Editing a minibinder against ribosomal protein L22

An arginine projects from a helix of the target, amid a surface rich in positive charge. The target is 50S ribosomal protein L22 from a Candidatus Bathyarchaeota archaeon, possibly one domain of it, and the binder is a helical protein of 93 residues. All structures and outcomes here are computed predictions, not measurements.

Target sequence: MSMVELDASKLSGDALKELREFLEKKIGGVKESSGRITVENVSSTKLRKAARWFLSKKGLSKEYRVLSDNKKLVIKKRKK

Starting binder: SESEPEWILDNPGLSKKQKRRAKRVGKRLSKKNRKKIQKVIEKGLKEIGDDEQFDAMMRHFKKGDYVNVGMDVMDLLLADEKKFVKRLEKALQ

That arginine is target Arg48. In the starting model, binder helix 5 lies against it, helix 4 meets the target strand around Leu67, and helix 1 reaches target Trp53. Each step edits binder residues in the best design so far and is compared with that design.

Step 1 is p.Val67Gln + p.Asn68Tyr, in helix 5. Val67 rests on target Thr45, and Asn68 hydrogen-bonds to target Thr45 and Arg48. The variant ranks far lower, with no reliable placement on the target. A ring may crowd this polar spot, though either edit could be responsible.

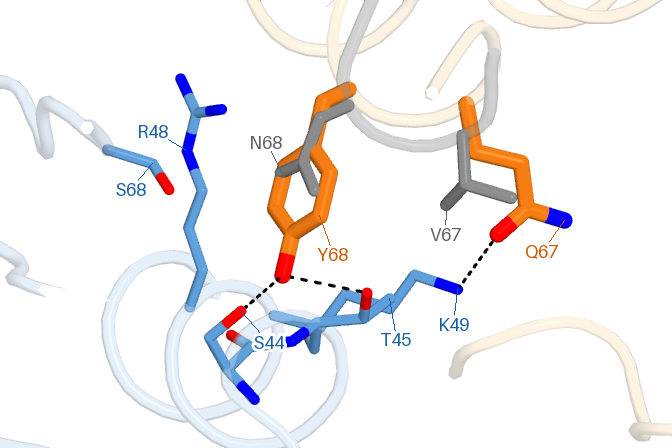
Binder p.Val67Gln + p.Asn68Tyr near target Thr45 and Arg48, with old side chains gray, new ones orange and target residues blue. Throughout, dashed lines are the polar contacts of just the one model drawn; the discussion ignores those that don't recur across predictions.

Step 2, p.Met71Asp, replaces a helix 5 methionine lying across target Arg48, Lys49 and Arg52. The modelled interaction gets weaker. Asp71 forms a salt bridge with Arg48 and still touches Lys49, but leaves Arg52, and contacts shift elsewhere. Covering the long stems of these side chains apparently matters more than adding a charge pair.

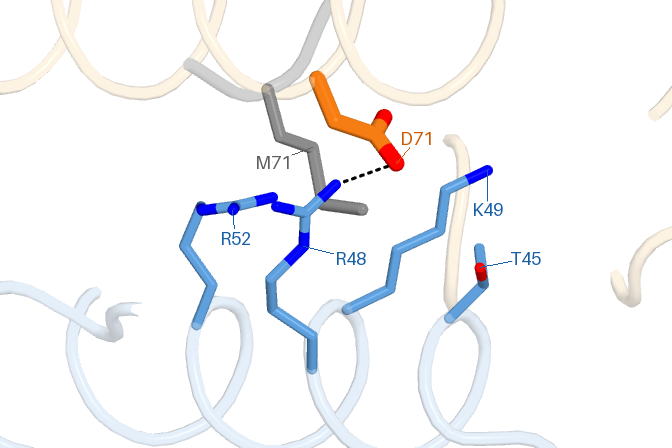
Binder p.Met71Asp beside target Arg48, Lys49 and Arg52.

Step 3 combines p.Glu6Tyr + p.Gln53Trp. Glu6 in helix 1 grazes target Trp53, while Gln53 in helix 4 hydrogen-bonds to target Arg65. The modelled interface deteriorates sharply, leaving no dependable arrangement. Added bulk at either position could be the cause.

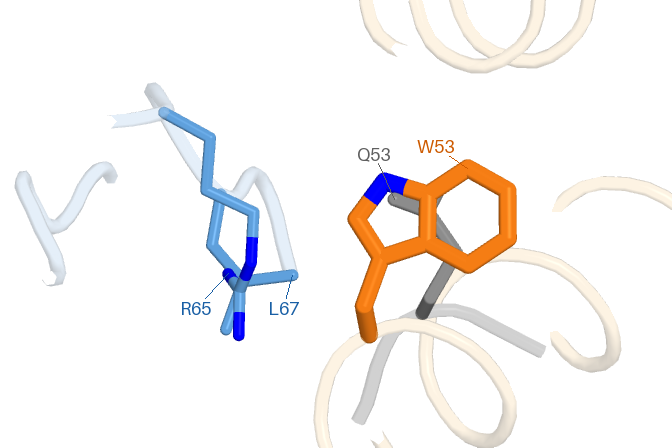
Binder p.Gln53Trp near target Arg65 and Leu67.

In step 4, p.Asn11Leu + p.Arg59Asp, loop residue Asn11 starts with a hydrogen bond to target Arg52, and Arg59 in helix 4 pairs with target Asp69 and touches Asn70. The design ranks lower. Leu11 only brushes Arg52, and Asp59 puts a negative charge beside Asp69, so repulsion probably contributes.

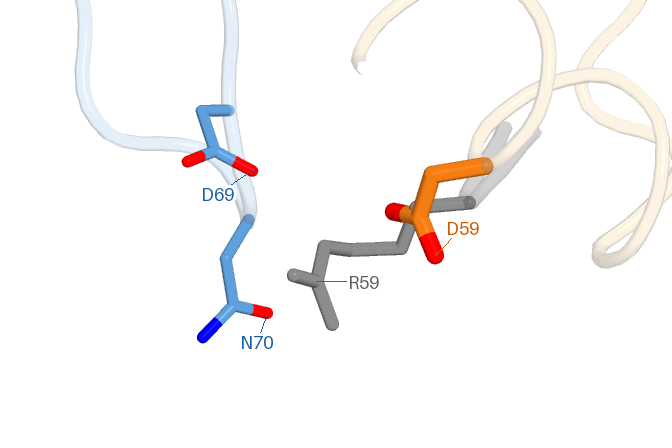
Binder p.Arg59Asp facing target Asp69 and Asn70.

Step 5 makes p.Trp7Leu + p.His60Trp. Trp7 in helix 1 sits against target Ala50 and Trp53; His60 in helix 4 touches target Ser68 and hydrogen-bonds to its backbone. The pair is predicted to impair binding greatly, and no trustworthy complex emerges. Lost aromatic packing or a disrupted hydrogen bond could explain it.

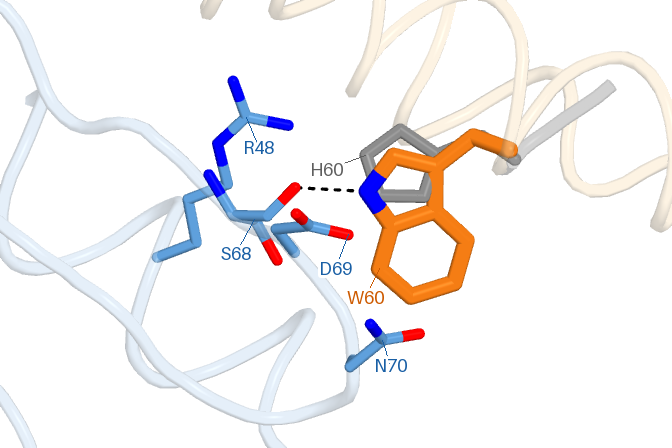
Binder p.His60Trp near target Ser68 and Asp69.

Step 6, p.Met71Ala + p.Asp75Gln, alters the methionine spanning target Arg48, Lys49 and Arg52, and a helix 5 aspartate salt-bridged to target Arg48, Arg52 and Arg78. The modelled interaction gets much weaker, and the binder's position becomes uncertain. Removing packing and charge together probably leaves this basic cluster poorly matched.

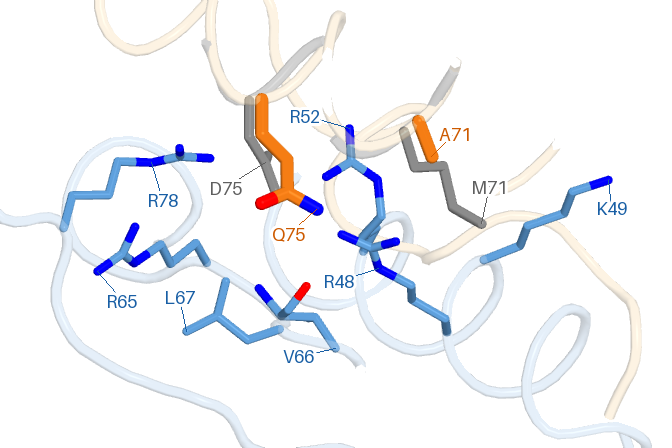
Binder p.Met71Ala + p.Asp75Gln, overlaid on the earlier pose, with target Arg48, Arg52 and Arg78.

Step 7 is p.Glu6Ile + p.Glu52Met. Glu6 skims target Trp53, and Glu52 in helix 4 lies on target Leu67 and pairs with Lys76. The modelled interface deteriorates. Ile6 finds no lasting partner, and Met52 hardly reaches Leu67. A neutral side chain cannot keep the salt bridge, a likely cost.

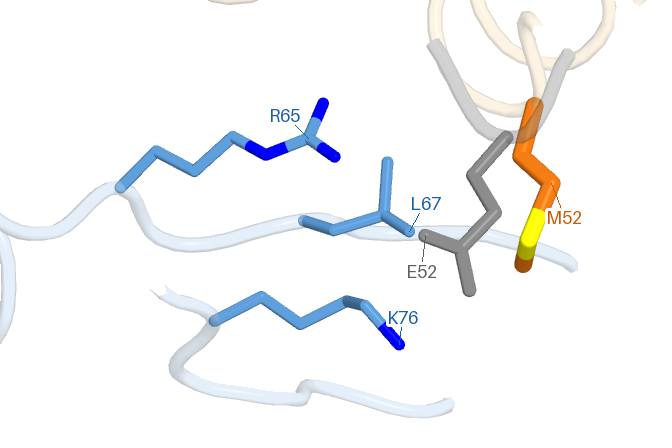
Binder p.Glu52Met among target Arg65, Leu67 and Lys76.

Step 8 puts p.Met74Tyr + p.Leu78Tyr into helix 5, where Met74 grazes target Arg52 and Leu78 leans on target Arg78. This ranks lower. Tyr74 remains peripheral, Tyr78 adds contact with target Lys62, and binder Asp10 slips off target Trp53. These contacts offer no clear explanation.

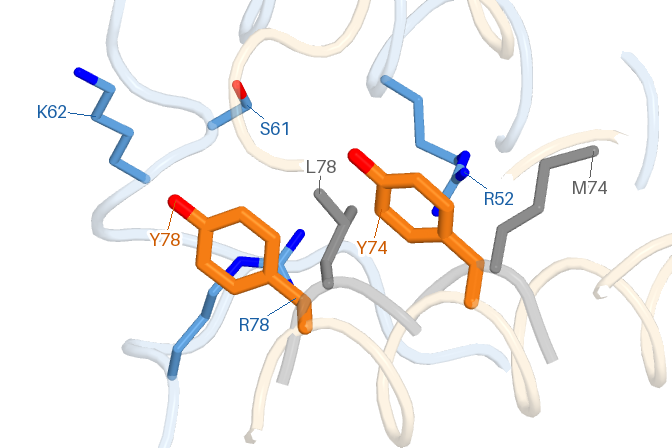
Binder p.Met74Tyr + p.Leu78Tyr near target Arg52, Lys62 and Arg78.

Step 9 tries p.Asn11Glu + p.Arg21Ala. Asn11 hydrogen-bonds to target Arg52, whereas Arg21 in helix 2 has no consistent target partner. The ranking is about unchanged, and neither edit is kept. Glu11 forms a salt bridge with Arg52, perhaps offset by binder Asp10 leaving target Trp53.

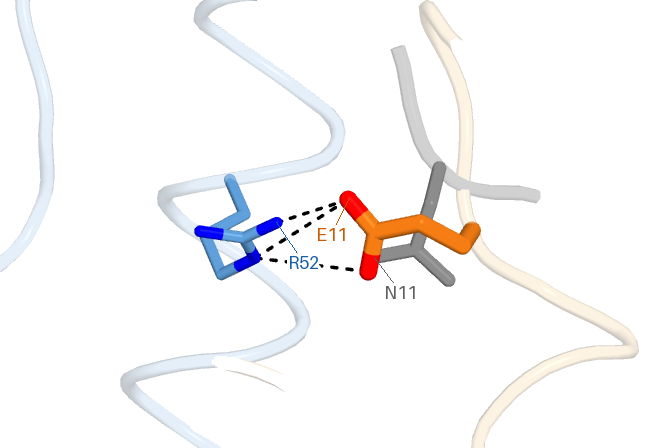
Binder p.Asn11Glu beside target Arg52.

Step 10, p.Glu6Tyr + p.His60Thr, revisits the light touch on target Trp53 and the hydrogen bond to target Ser68, respectively. The variant ranks far lower and cannot be placed with confidence. Threonine may be too short to reach that backbone, but Tyr6 also appears in step 3, so the cause is unresolved.

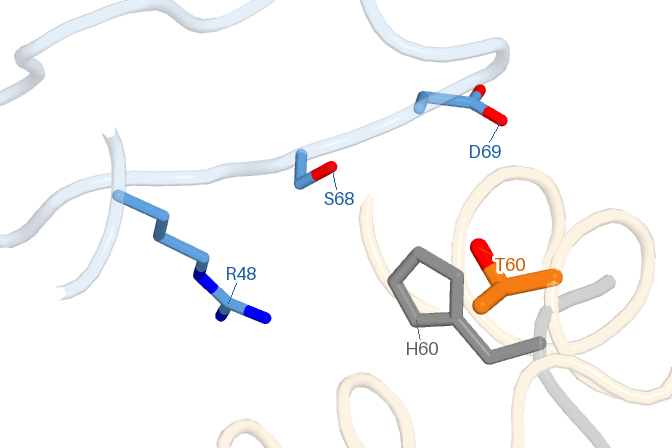
Binder p.His60Thr, overlaid on the earlier pose, near target Ser68 and Asp69.

Step 11 edits two loops with p.Asp10Ser + p.Asp65Gly. Asp10 rests against target Trp53; Asp65 makes no persistent target contact. The modelled interface deteriorates severely, with no reliable geometry to inspect. Lost negative charge or a floppier loop might be responsible.

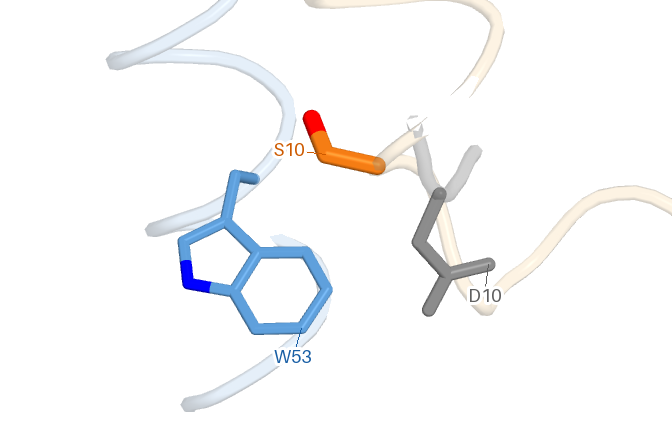
Binder p.Asp10Ser, overlaid on the earlier pose, beside target Trp53.

Step 12, p.Pro12Ser, replaces a loop proline nestled against target Ser56 and Ser61. Predicted binding stays about level, and the edit is dropped. Ser12 merely brushes target Arg52, suggesting that the proline's packing contributes little here.

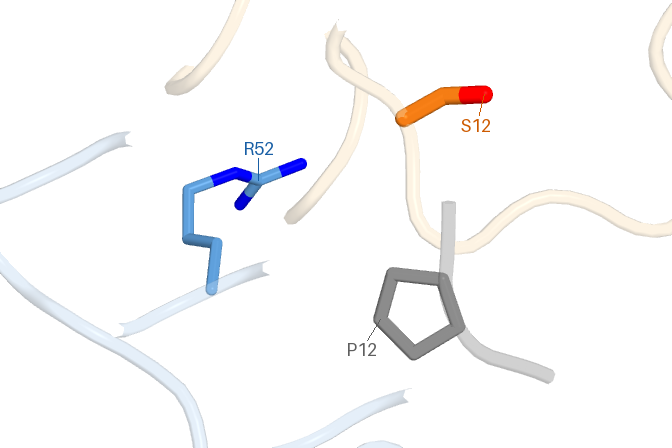
Binder p.Pro12Ser near target Arg52, with the old binder overlaid on the new pose.

Step 13 is p.Lys63Tyr, at a helix 4 position that just reaches target Asn70. The modelled interaction gets weaker. Tyr63 holds no stable target contact, and so small a difference does not explain the result.

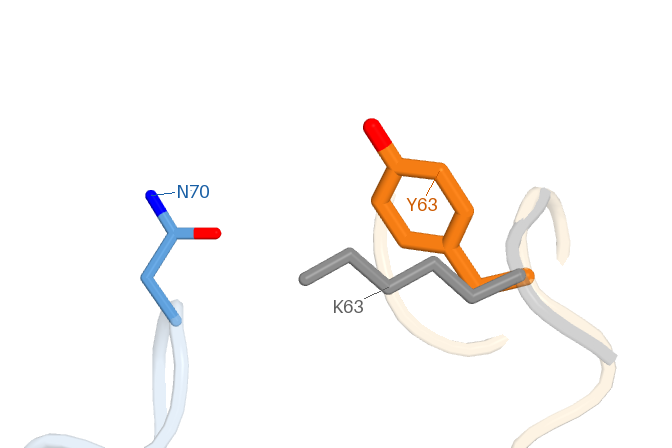
Binder p.Lys63Tyr near target Asn70.

Step 14 pairs p.Pro12Ala + p.Asn68Phe. Pro12 touches target Ser56 and Ser61, and Asn68 hydrogen-bonds to target Thr45 and Arg48. The design ranks far lower and has no convincing docked position. Since position 12 tolerates serine, and step 1 also puts a ring at 68, suspicion falls on the phenylalanine, without proof.

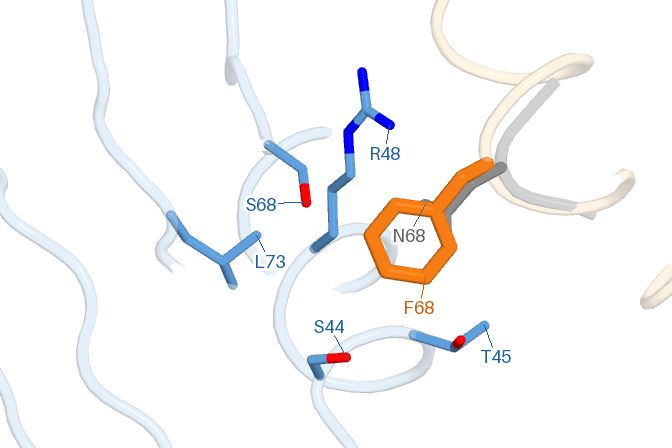
Binder p.Asn68Phe near target Thr45 and Arg48.

Step 15 is p.Pro5Trp + p.Glu81Arg. Neither Pro5 in helix 1 nor Glu81 in a loop steadily touches the target. The modelled interface improves, and this becomes the best design so far. Arg81 hydrogen-bonds to the backbone of target Lys79, while Trp5 has no regular partner. Binder Asn11 gains a hydrogen bond to target Ser56, though binder Gln53 and Asn68 lose hydrogen bonds. The backbone contact or a resettling of helix 1 may help; the edits cannot be separated.

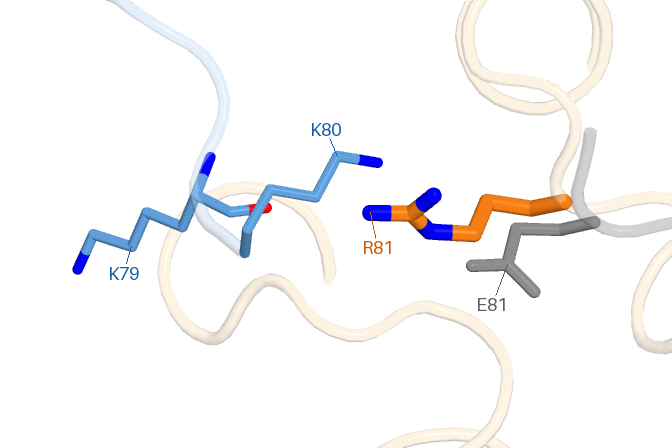
Binder p.Glu81Arg near target Lys79 and Lys80, with the old binder overlaid on the new pose.

Step 16, p.Asn68Asp, changes an asparagine that now hydrogen-bonds only to target Arg48. The edit is predicted to improve binding and is carried forward. Asp68 makes a salt bridge with Arg48, while binder Val67 leaves target Thr45. Unlike the aromatic replacements, aspartate keeps asparagine's size and adds a complementary charge, which probably explains the gain.

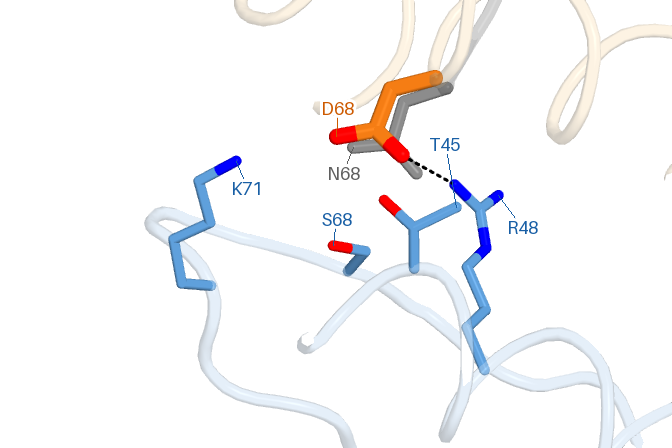
Binder p.Asn68Asp beside target Thr45 and Arg48.

Step 17 makes p.Leu9Phe + p.Asn11Glu. Leu9 in helix 1 lacks a steady target partner, and Asn11 now hydrogen-bonds to target Ser56. The variant ranks higher, and both edits stay. Phe9 likewise has no partner, while Glu11 keeps the Ser56 bond and lies against target Arg52. Binder Trp7 gains a backbone hydrogen bond with target Lys49, and binder Asp68 bonds to target Thr45. Because Glu11 brings no net gain in step 9, the benefit may depend on Phe9 or the altered surroundings.

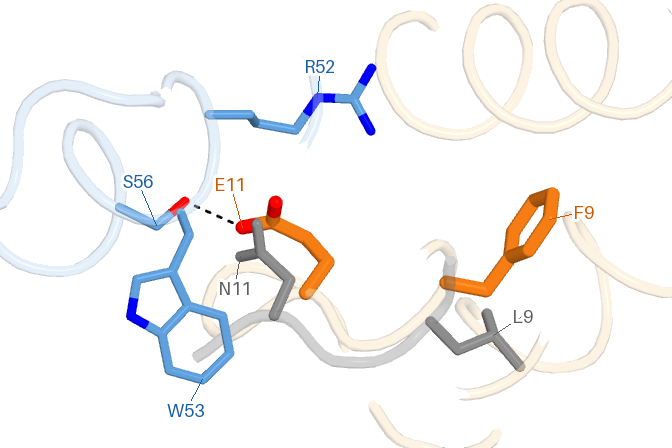
Binder p.Leu9Phe + p.Asn11Glu with target Arg52, Trp53 and Ser56.

The best design overall carries p.Pro5Trp + p.Leu9Phe + p.Asn11Glu + p.Asn68Asp + p.Glu81Arg. It ranks far higher than the start, and its interface is predicted with confidence.

Final binder: SESEWEWIFDEPGLSKKQKRRAKRVGKRLSKKNRKKIQKVIEKGLKEIGDDEQFDAMMRHFKKGDYVDVGMDVMDLLLADRKKFVKRLEKALQ

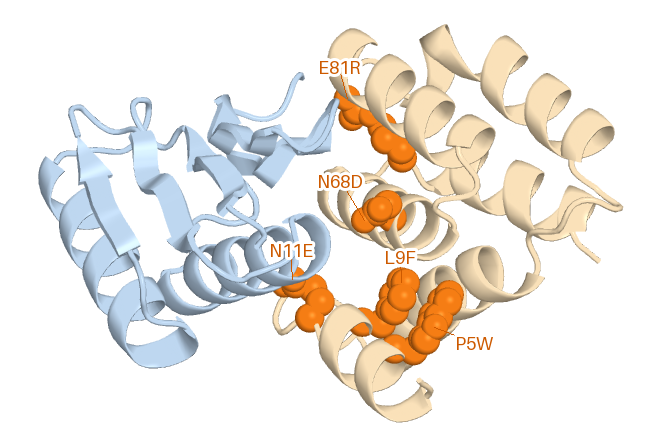
The whole final complex, with the target pale blue, the binder pale orange and side chains that differ from the start as orange spheres.

The predictions favor a binder that meets this basic surface with well-placed acids: Asp72 and Asp75 at the cluster around target Arg48, a compact Asp68 near target Thr45, and Asp50, Asp51 and Glu52 facing target Arg65, Lys76 and Lys79. Charge should match locally, so binder position 59 is best left positive opposite target Asp69, and position 71 prefers long, nonpolar methionine to another acid.

Around that core, the favored design has His60 and Arg81 hydrogen-bonding to target backbone, Trp7 against target Lys46 and Lys49, and Asp10 and Glu11 beside target Trp53 and Ser56, although the evidence for these comes from paired edits. With the same caution, the predictions argue against aromatic rings at binder positions 6, 53 and 68, against replacing His60, and against neutralizing the interface acids.